# Fitting a nanobody to a bacterial WYL domain protein

This site on a bacterial WYL domain containing protein sets hydrophobic side chains among charged and polar loops. A binder has to cover the oily surface while giving the polar groups beside it suitable partners.

Target sequence: MIPKTREEAIQRLSANLCEVVFRKKTTGDVRQMECTLDPQHMPIGTFQSLGNLDRYELQSDIVPVWDTGKSAWRSFDIKTVLNFDVISE

Starting nanobody: QVQLQESGGGLVQPGGSLTLSCAASGYTSSIVMMGWFRQAPGKENEGVAAIVVLNGRTTYADSVKGRFTISRDNAKDTVYLRMNSLKPEDTAIYYCASIVLPRGAPLPSSYWGQGTQVTVSS

Backbone model:
């Protein structure tokens, strides 16, 4: 079942490795990634690859995730998700 | 903004124990994960342990499994690292870090404490 909100997606990603299929708004391309926010599915060192952001967007459906296939932080817009599956708890 | 302050470091003998604390302040409601990292002289910073704030899930570096325990006090925005069976190779500056997902942010941010020294020596 596809999460309806950013918060639902974060809750699911924080306990699971997921496969997310989504459409990039800028190009129209469909992307598939294996991703997570659960430290059991990513290196602890992922904290070190981030900077400090003090600013907020006024409106955002963006969900940041660790892309396990690319070993990088990525994001997707929850409203463009075509499929959202739990691969591993 | 999130501020992190570590405490509890010190000098211990091999086989000894210490508990480190990390108090978070500021916009702590946006914190999704907290962790402990360490850097020994001449070595790269390495992850030690992490905990998900929302659900309490934990992970540990292989070198500390069974000896260290990360935990969180739900009421105080504080995480702990209980370190048992300490070895000379555990000597390092230990840093607390957090990952935050503020509403509207396009990527996570990390915030780091200033570090606390742990020395394991005869």
């Amino acid at each position: 079942m596809i999460p309806k909100t950013r918060e639902e997606a974060i809750q699911r990603l924080s306990a699971n490795l997921c496969e997310v299929v989504f459409r990039k708004k800028t190009t129209g391309d469909v992307r598939q990634m294996e991703c997570t926010l659960d430290p059991q599915h990513m290196p602890i060192g992922t904290f070190q690859s981030l900077g400090n952001l003090d600013r907020y967007e006024l409106q955002s459906d963006i969900v940041p995730v660790w892309d396990t296939g690319k070993s990088a932080w990525r994001s997707f817009d929850i409203k463009t998700v075509l499929n959202f599956d739990v691969i591993s708890e | 903004q999130v501020q992190l302050q570590e405490s509890g470091g010190g000098l211990v003998q091999p086989g000894g124990s210490l508990t480190l604390s990390c108090a978070a302040s500021g916009y702590t409601s946006s914190i999704v994960m907290m962790g402990w990292f360490r850097q020994a002289p001449g070595k790269e910073n390495e992850g030690v342990a992490a905990i998900v704030v929302l659900n309490g899930r934990t992970t540990y570096a292989d070198s500390v499994k069974g000896r260290f325990t990360i935990s969180r006090d739900n009421a105080k925005d504080t995480v702990y690292l209980r370190m048992n069976s300490l070895k000379p190779e555990d000597t390092a500056i230990y840093y607390c870090a957090s990952i935050v997902l503020p509403r509207g942010a396009p990527l996570p941010s990390s915030y780091w404490g200033q570090g606390t020294q742990v020395t394991v020596s005869s």

Residues are numbered sequentially along each chain, not by an antibody scheme. All structures and outcomes here come from computation, and none has been measured. Each variant is built on the current lead, initially the starting nanobody, and compared with it. Mutations are always in the binder and carry forward only where stated.

## The F47 patch and the polar rim

Would you expect M34→L/S110→Y to loosen the hold on the target? M34 in CDR1 grazes target F47, while S110 in CDR3 rests against target L50 and hydrogen-bonds to the backbone at F47, L50 and G51.

Prediction: Yes, it loosens greatly, and no reliable binding pose emerges. Tyrosine may be too large for serine's niche, though M34→L could also be responsible.

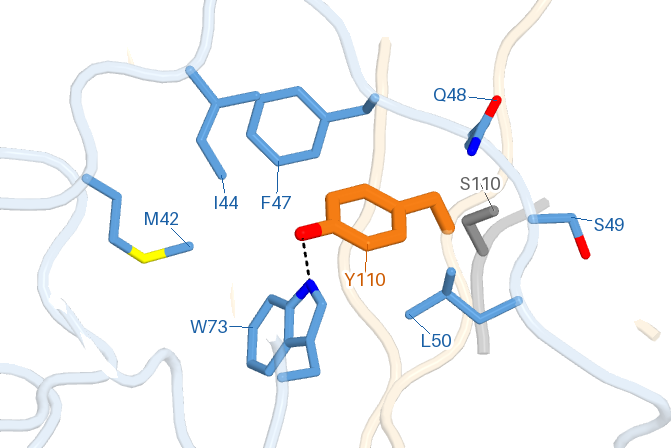
S110→Y near target F47, Q48 and L50, with the old side chain gray, the new one orange and target residues blue. Only one of the repeated predictions is pictured each time, with dashes for its possible hydrogen bonds; the text counts only contacts that most of the models share.

Is T58→S a gain-of-affinity mutation? T58 in CDR2 hydrogen-bonds through its backbone to target Q40.

Prediction: Yes, affinity improves, and this variant becomes the current lead. S58 keeps the same bond, so the contacts do not explain the benefit of losing a methyl group.

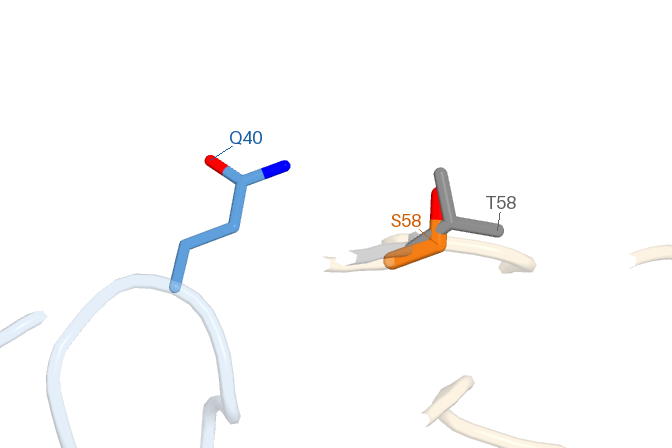
T58→S beside target Q40.

Is P102→Y/R103→P a stronger or weaker binder than the current lead? In CDR3, P102 skims target R6, L53 and R55. R103 lies against target R6 and L58 and shares a backbone hydrogen bond with E57.

Prediction: Stronger, and both mutations carry forward. Y102 hydrogen-bonds to target D54 and lies along D54, R55 and Y56, while P103 keeps the E57 bond. Either the added contact or the removal of a positive charge near target R6 could explain the gain.

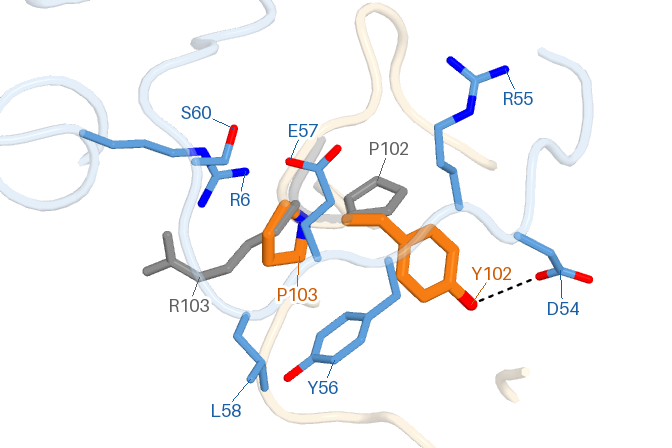
P102→Y/R103→P among target R6, D54, R55, Y56 and E57.

Is R57→Y/G104→N a poorer binder? R57 in CDR2 touches target A15, forms a salt bridge with D38 and hydrogen-bonds to Q40. The backbone of G104 in CDR3 bonds to target S60.

Prediction: Yes, far poorer, with no dependable pose. Losing the salt bridge or the flexibility of glycine could each be costly.

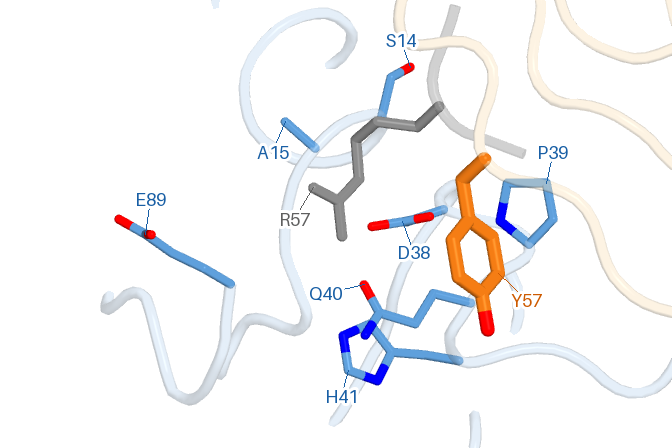
R57→Y near target A15, D38 and Q40.

## CDR3 and its CDR1 neighbour

Should I expect S98→D to leave binding intact, or change it? S98 in CDR3 only brushes target F47.

Prediction: Change it, much for the worse. The binder shifts, leaving D98 barely in reach of target L53, and its framework loses the contact from F37 to target I44 and the bond from N45 to target Q48. A carboxylate may be hard to accommodate so near the hydrophobic patch.

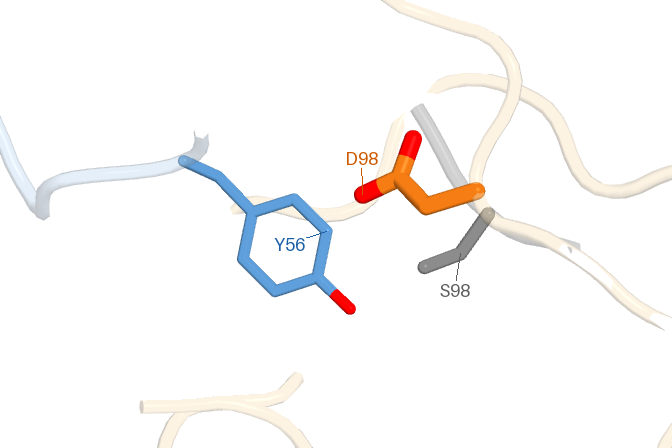
S98→D near target Y56, with the old binder laid onto the new pose.

Would you expect Y27→R/L107→Y to loosen the hold? Y27 in CDR1 rests on target Y56, and L107 in CDR3 on target W73.

Prediction: Yes, considerably. R27 finds no lasting partner, Y107 meets target L53 instead of W73, and binder G104 loses its bond to target S60. Giving up contact with the target's aromatic rings may matter, but neither mutation can be singled out.

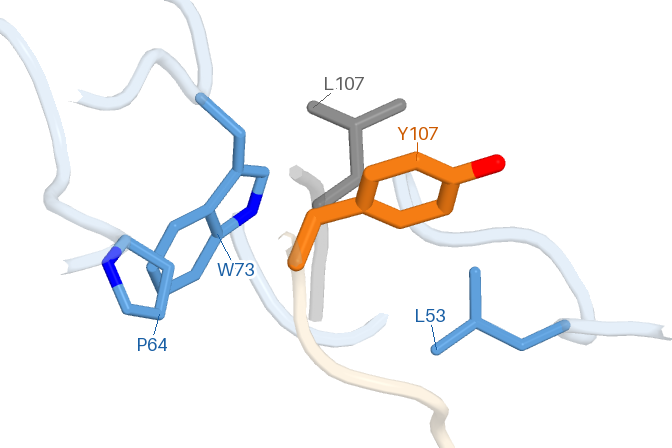
L107→Y near target L53, P64 and W73.

Is Y27→F/Y111→R a gain-of-affinity change? Y27 touches target Y56, while Y111 in CDR3 lies against target N52 and hydrogen-bonds to D54.

Prediction: No, it reduces affinity sharply. F27 makes no steady contact. R111 bonds to target N52 and the L53 backbone but, despite its positive charge, does not pair with D54. Either lost tyrosine contact could contribute.

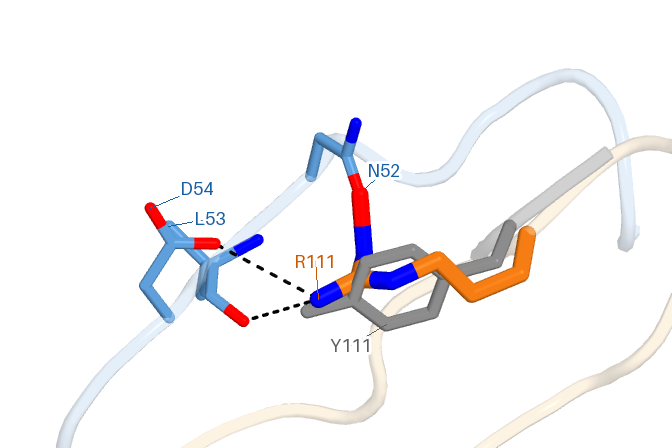
Y111→R beside target N52, L53 and D54.

## The CDR2 edge and the hydrophobic centre

Is S58→L a stronger or weaker binder than the current lead? S58 reaches target Q40 through a backbone hydrogen bond.

Prediction: Much weaker, and the model finds no convincing pose. Serine, threonine and leucine rank in that order, which suggests that a small, polar side chain best supports this stretch of CDR2.

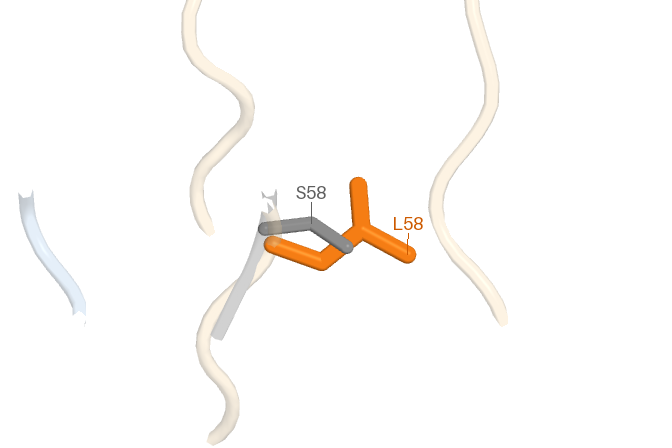
S58→L, with no target residue close enough to be drawn.

Is L54→Y/Y102→N a poorer binder? L54 in CDR2 touches target Q11, and Y102 lies along target D54, R55 and Y56, bonding to D54.

Prediction: No, an about equivalent one, so the current lead stays. Y54 still touches target Q11, while N102 retains only R55. Either the tyrosine contacts at 102 are dispensable or Y54 makes up for them.

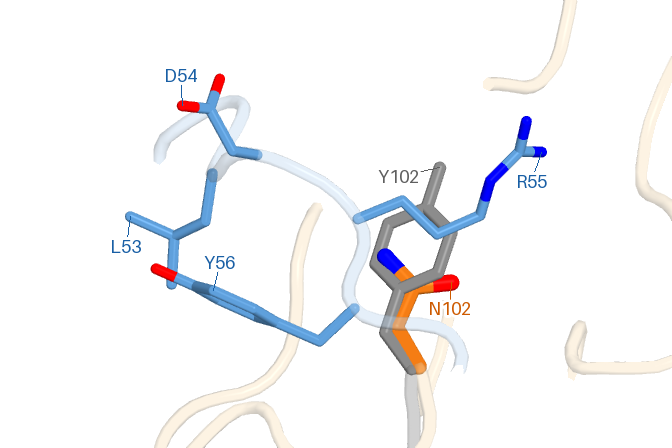
Y102→N near target L53, D54, R55 and Y56.

Should I expect M33→V to leave binding intact, or change it? M33 in CDR1 nestles among target L37, P39, M42 and F47.

Prediction: Change it, greatly for the worse. V33 keeps target P39 and F47 but loses L37 and M42. Short, branched valine probably cannot fill the space that long, flexible methionine does.

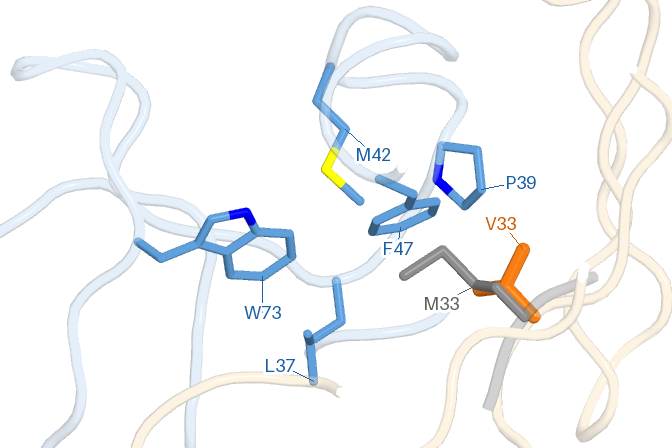
M33→V among target L37, P39, M42 and F47.

Would you expect Y102→L to loosen the hold? Y102 bonds to target D54 and also touches R55 and Y56.

Prediction: Yes, markedly. L102 gives up those contacts for a backbone bond to target R6, and binder G104 loses target S60. The asparagine variant also lacked the D54 bond, so this polar rim may simply prefer a polar side chain, although L54→Y clouds that comparison.

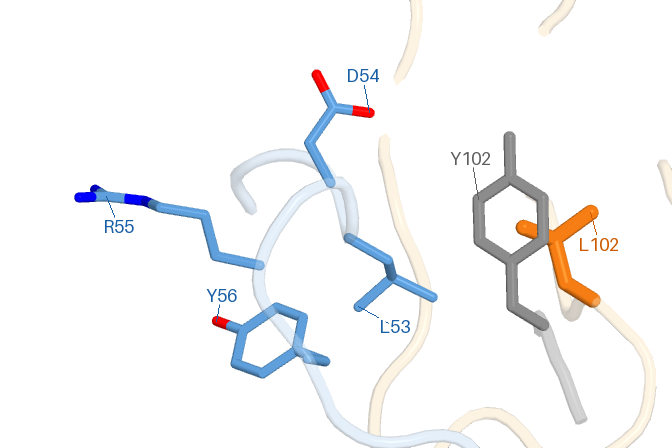
Y102→L near target D54, R55 and Y56.

Is P108→F a gain-of-affinity mutation? P108 in CDR3 sits against target L50, P64 and W73.

Prediction: No, affinity falls steeply. F108 keeps those partners and adds target L37, but binder M33 loses L37 and binder A50 loses target P39. The larger ring seems to displace its neighbours, and proline's rigidity may be missed.

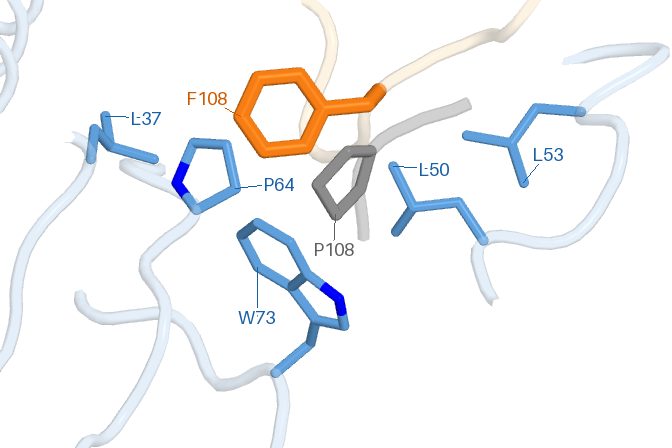
P108→F among target L37, L50, P64 and W73.

Is R57→T/P108→I a stronger or weaker binder than the current lead? R57 pairs with target D38 and touches A15 and Q40, while P108 meets target L50, P64 and W73.

Prediction: Far weaker, with no trustworthy pose. The loss is consistent with the earlier variants at both positions, but it cannot be assigned to either mutation.

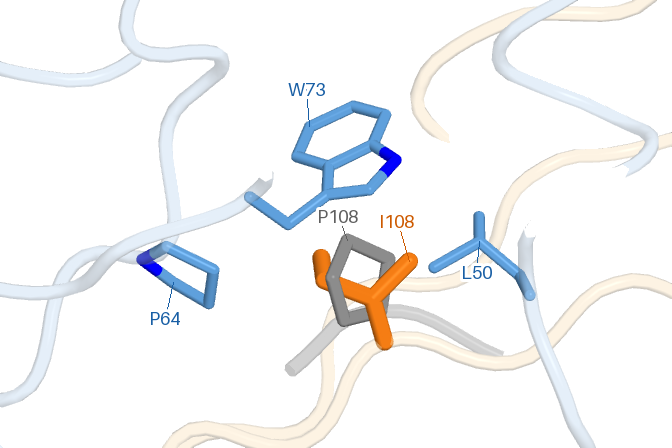
P108→I near target L50, P64 and W73, with the variant laid onto the earlier design's pose.

## Along CDR3 and across to target P39

Is I99→L/P106→A a poorer binder? In CDR3, I99 touches target F47, and P106 lightly brushes target R55, I62, P64, R74 and S75.

Prediction: No, a better one, and it becomes the current lead. L99 reaches both target F47 and W73, A106 stays peripheral, and binder Y102 gains target L53. Leucine's shape may suit these rings, or alanine may let the loop settle.

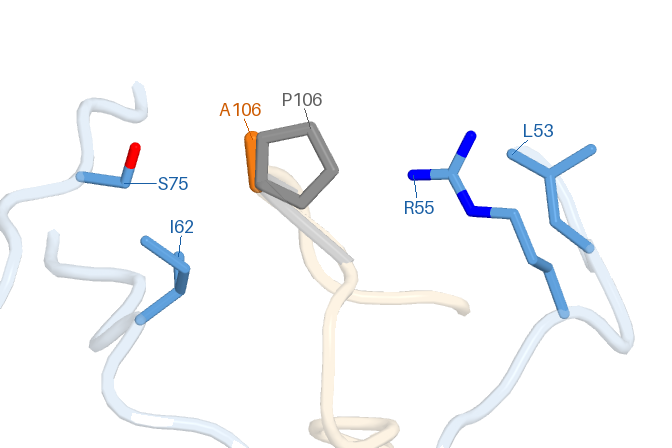
P106→A near target L53, R55, I62 and S75.

Should I expect G104→R to leave binding intact, or change it? The backbone of G104 hydrogen-bonds to target S60.

Prediction: Change it, much for the worse. R104 lies against target E57 and L58, but the S60 bond goes, as do the backbone bonds from binder L101 to target R6 and from binder P103 to target E57. Glycine probably permits a loop shape that larger residues resist, which would also fit the G104→N variant.

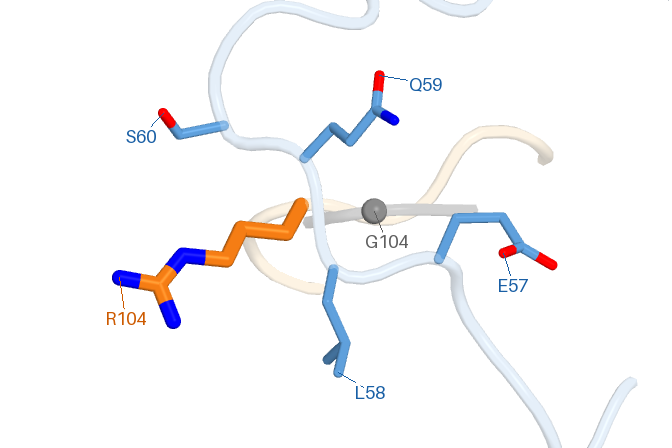
G104→R beside target E57, L58, Q59 and S60.

Would you expect Y111→M to loosen the hold? Y111 rests on target N52 and hydrogen-bonds to D54.

Prediction: Yes, substantially. M111 keeps target N52 but loses D54, and the CDR3 backbone bonds to target R6 and E57 disappear. The arginine variant also lost D54, suggesting that tyrosine's ring holds a hydroxyl in just the right place.

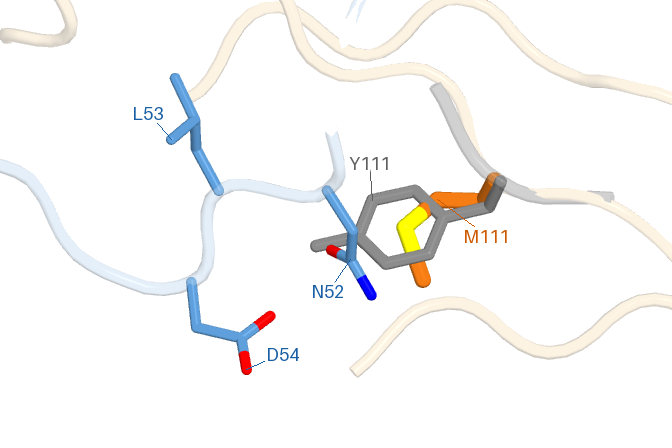
Y111→M beside target N52, L53 and D54.

Is V52→F a gain-of-affinity mutation? V52 in CDR2 touches target P39.

Prediction: No, it reduces affinity greatly. F52 keeps target P39 and adds S14, but binder L54, L101 and P108 lose target Q11, I10 and P64, respectively. The ring probably acts as a wedge.

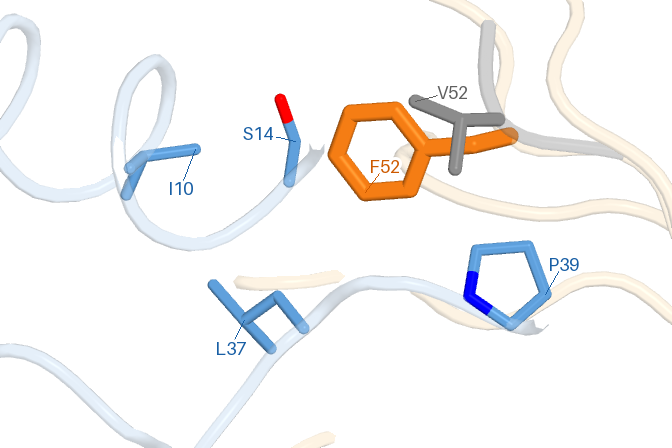
V52→F among target I10, S14, L37 and P39.

## What this target wants from a binder

The best design carries T58→S/I99→L/P102→Y/R103→P/P106→A. It is predicted to bind far better than the starting nanobody, with a confidently modelled interface.

Final sequence: QVQLQESGGGLVQPGGSLTLSCAASGYTSSIVMMGWFRQAPGKENEGVAAIVVLNGRSTYADSVKGRFTISRDNAKDTVYLRMNSLKPEDTAIYYCASLVLYPGAALPSSYWGQGTQVTVSS

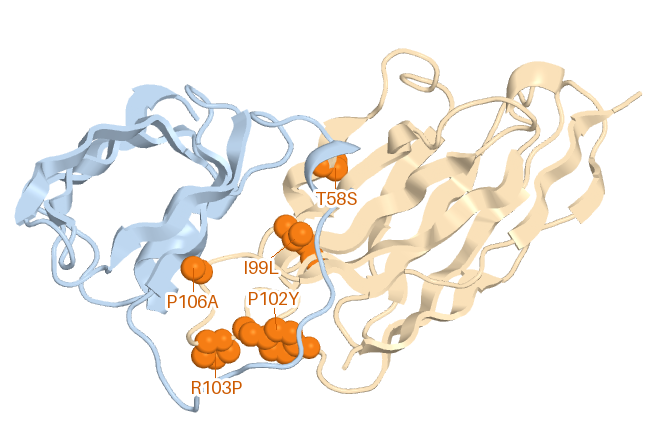
The whole final complex, with the target pale blue, the binder pale orange and side chains that differ from the start as orange spheres.

The predictions favor closely fitted hydrophobic side chains over target L37, P39, M42, F47, L50, P64 and W73. In the binder, that means long methionine at 33, compact valine at 52 and proline at 108. Leucine at 99, with F37 and W112 from the framework, helps cover target F47.

At the rim, they favor binder Y111 bonding to target D54, tyrosine or perhaps another polar residue at 102, small serine at 58, and glycine at 104, whose backbone bonds to target S60. Binder R57 facing target D38 and S110 against the target backbone also look worth keeping, though these were changed only alongside other mutations.

The predictions argue against a negative charge at binder position 98, shortening M33, leucine at 58 or 102, and bulky replacements at 52, 104 or 108, where a new local contact comes at the cost of contacts elsewhere.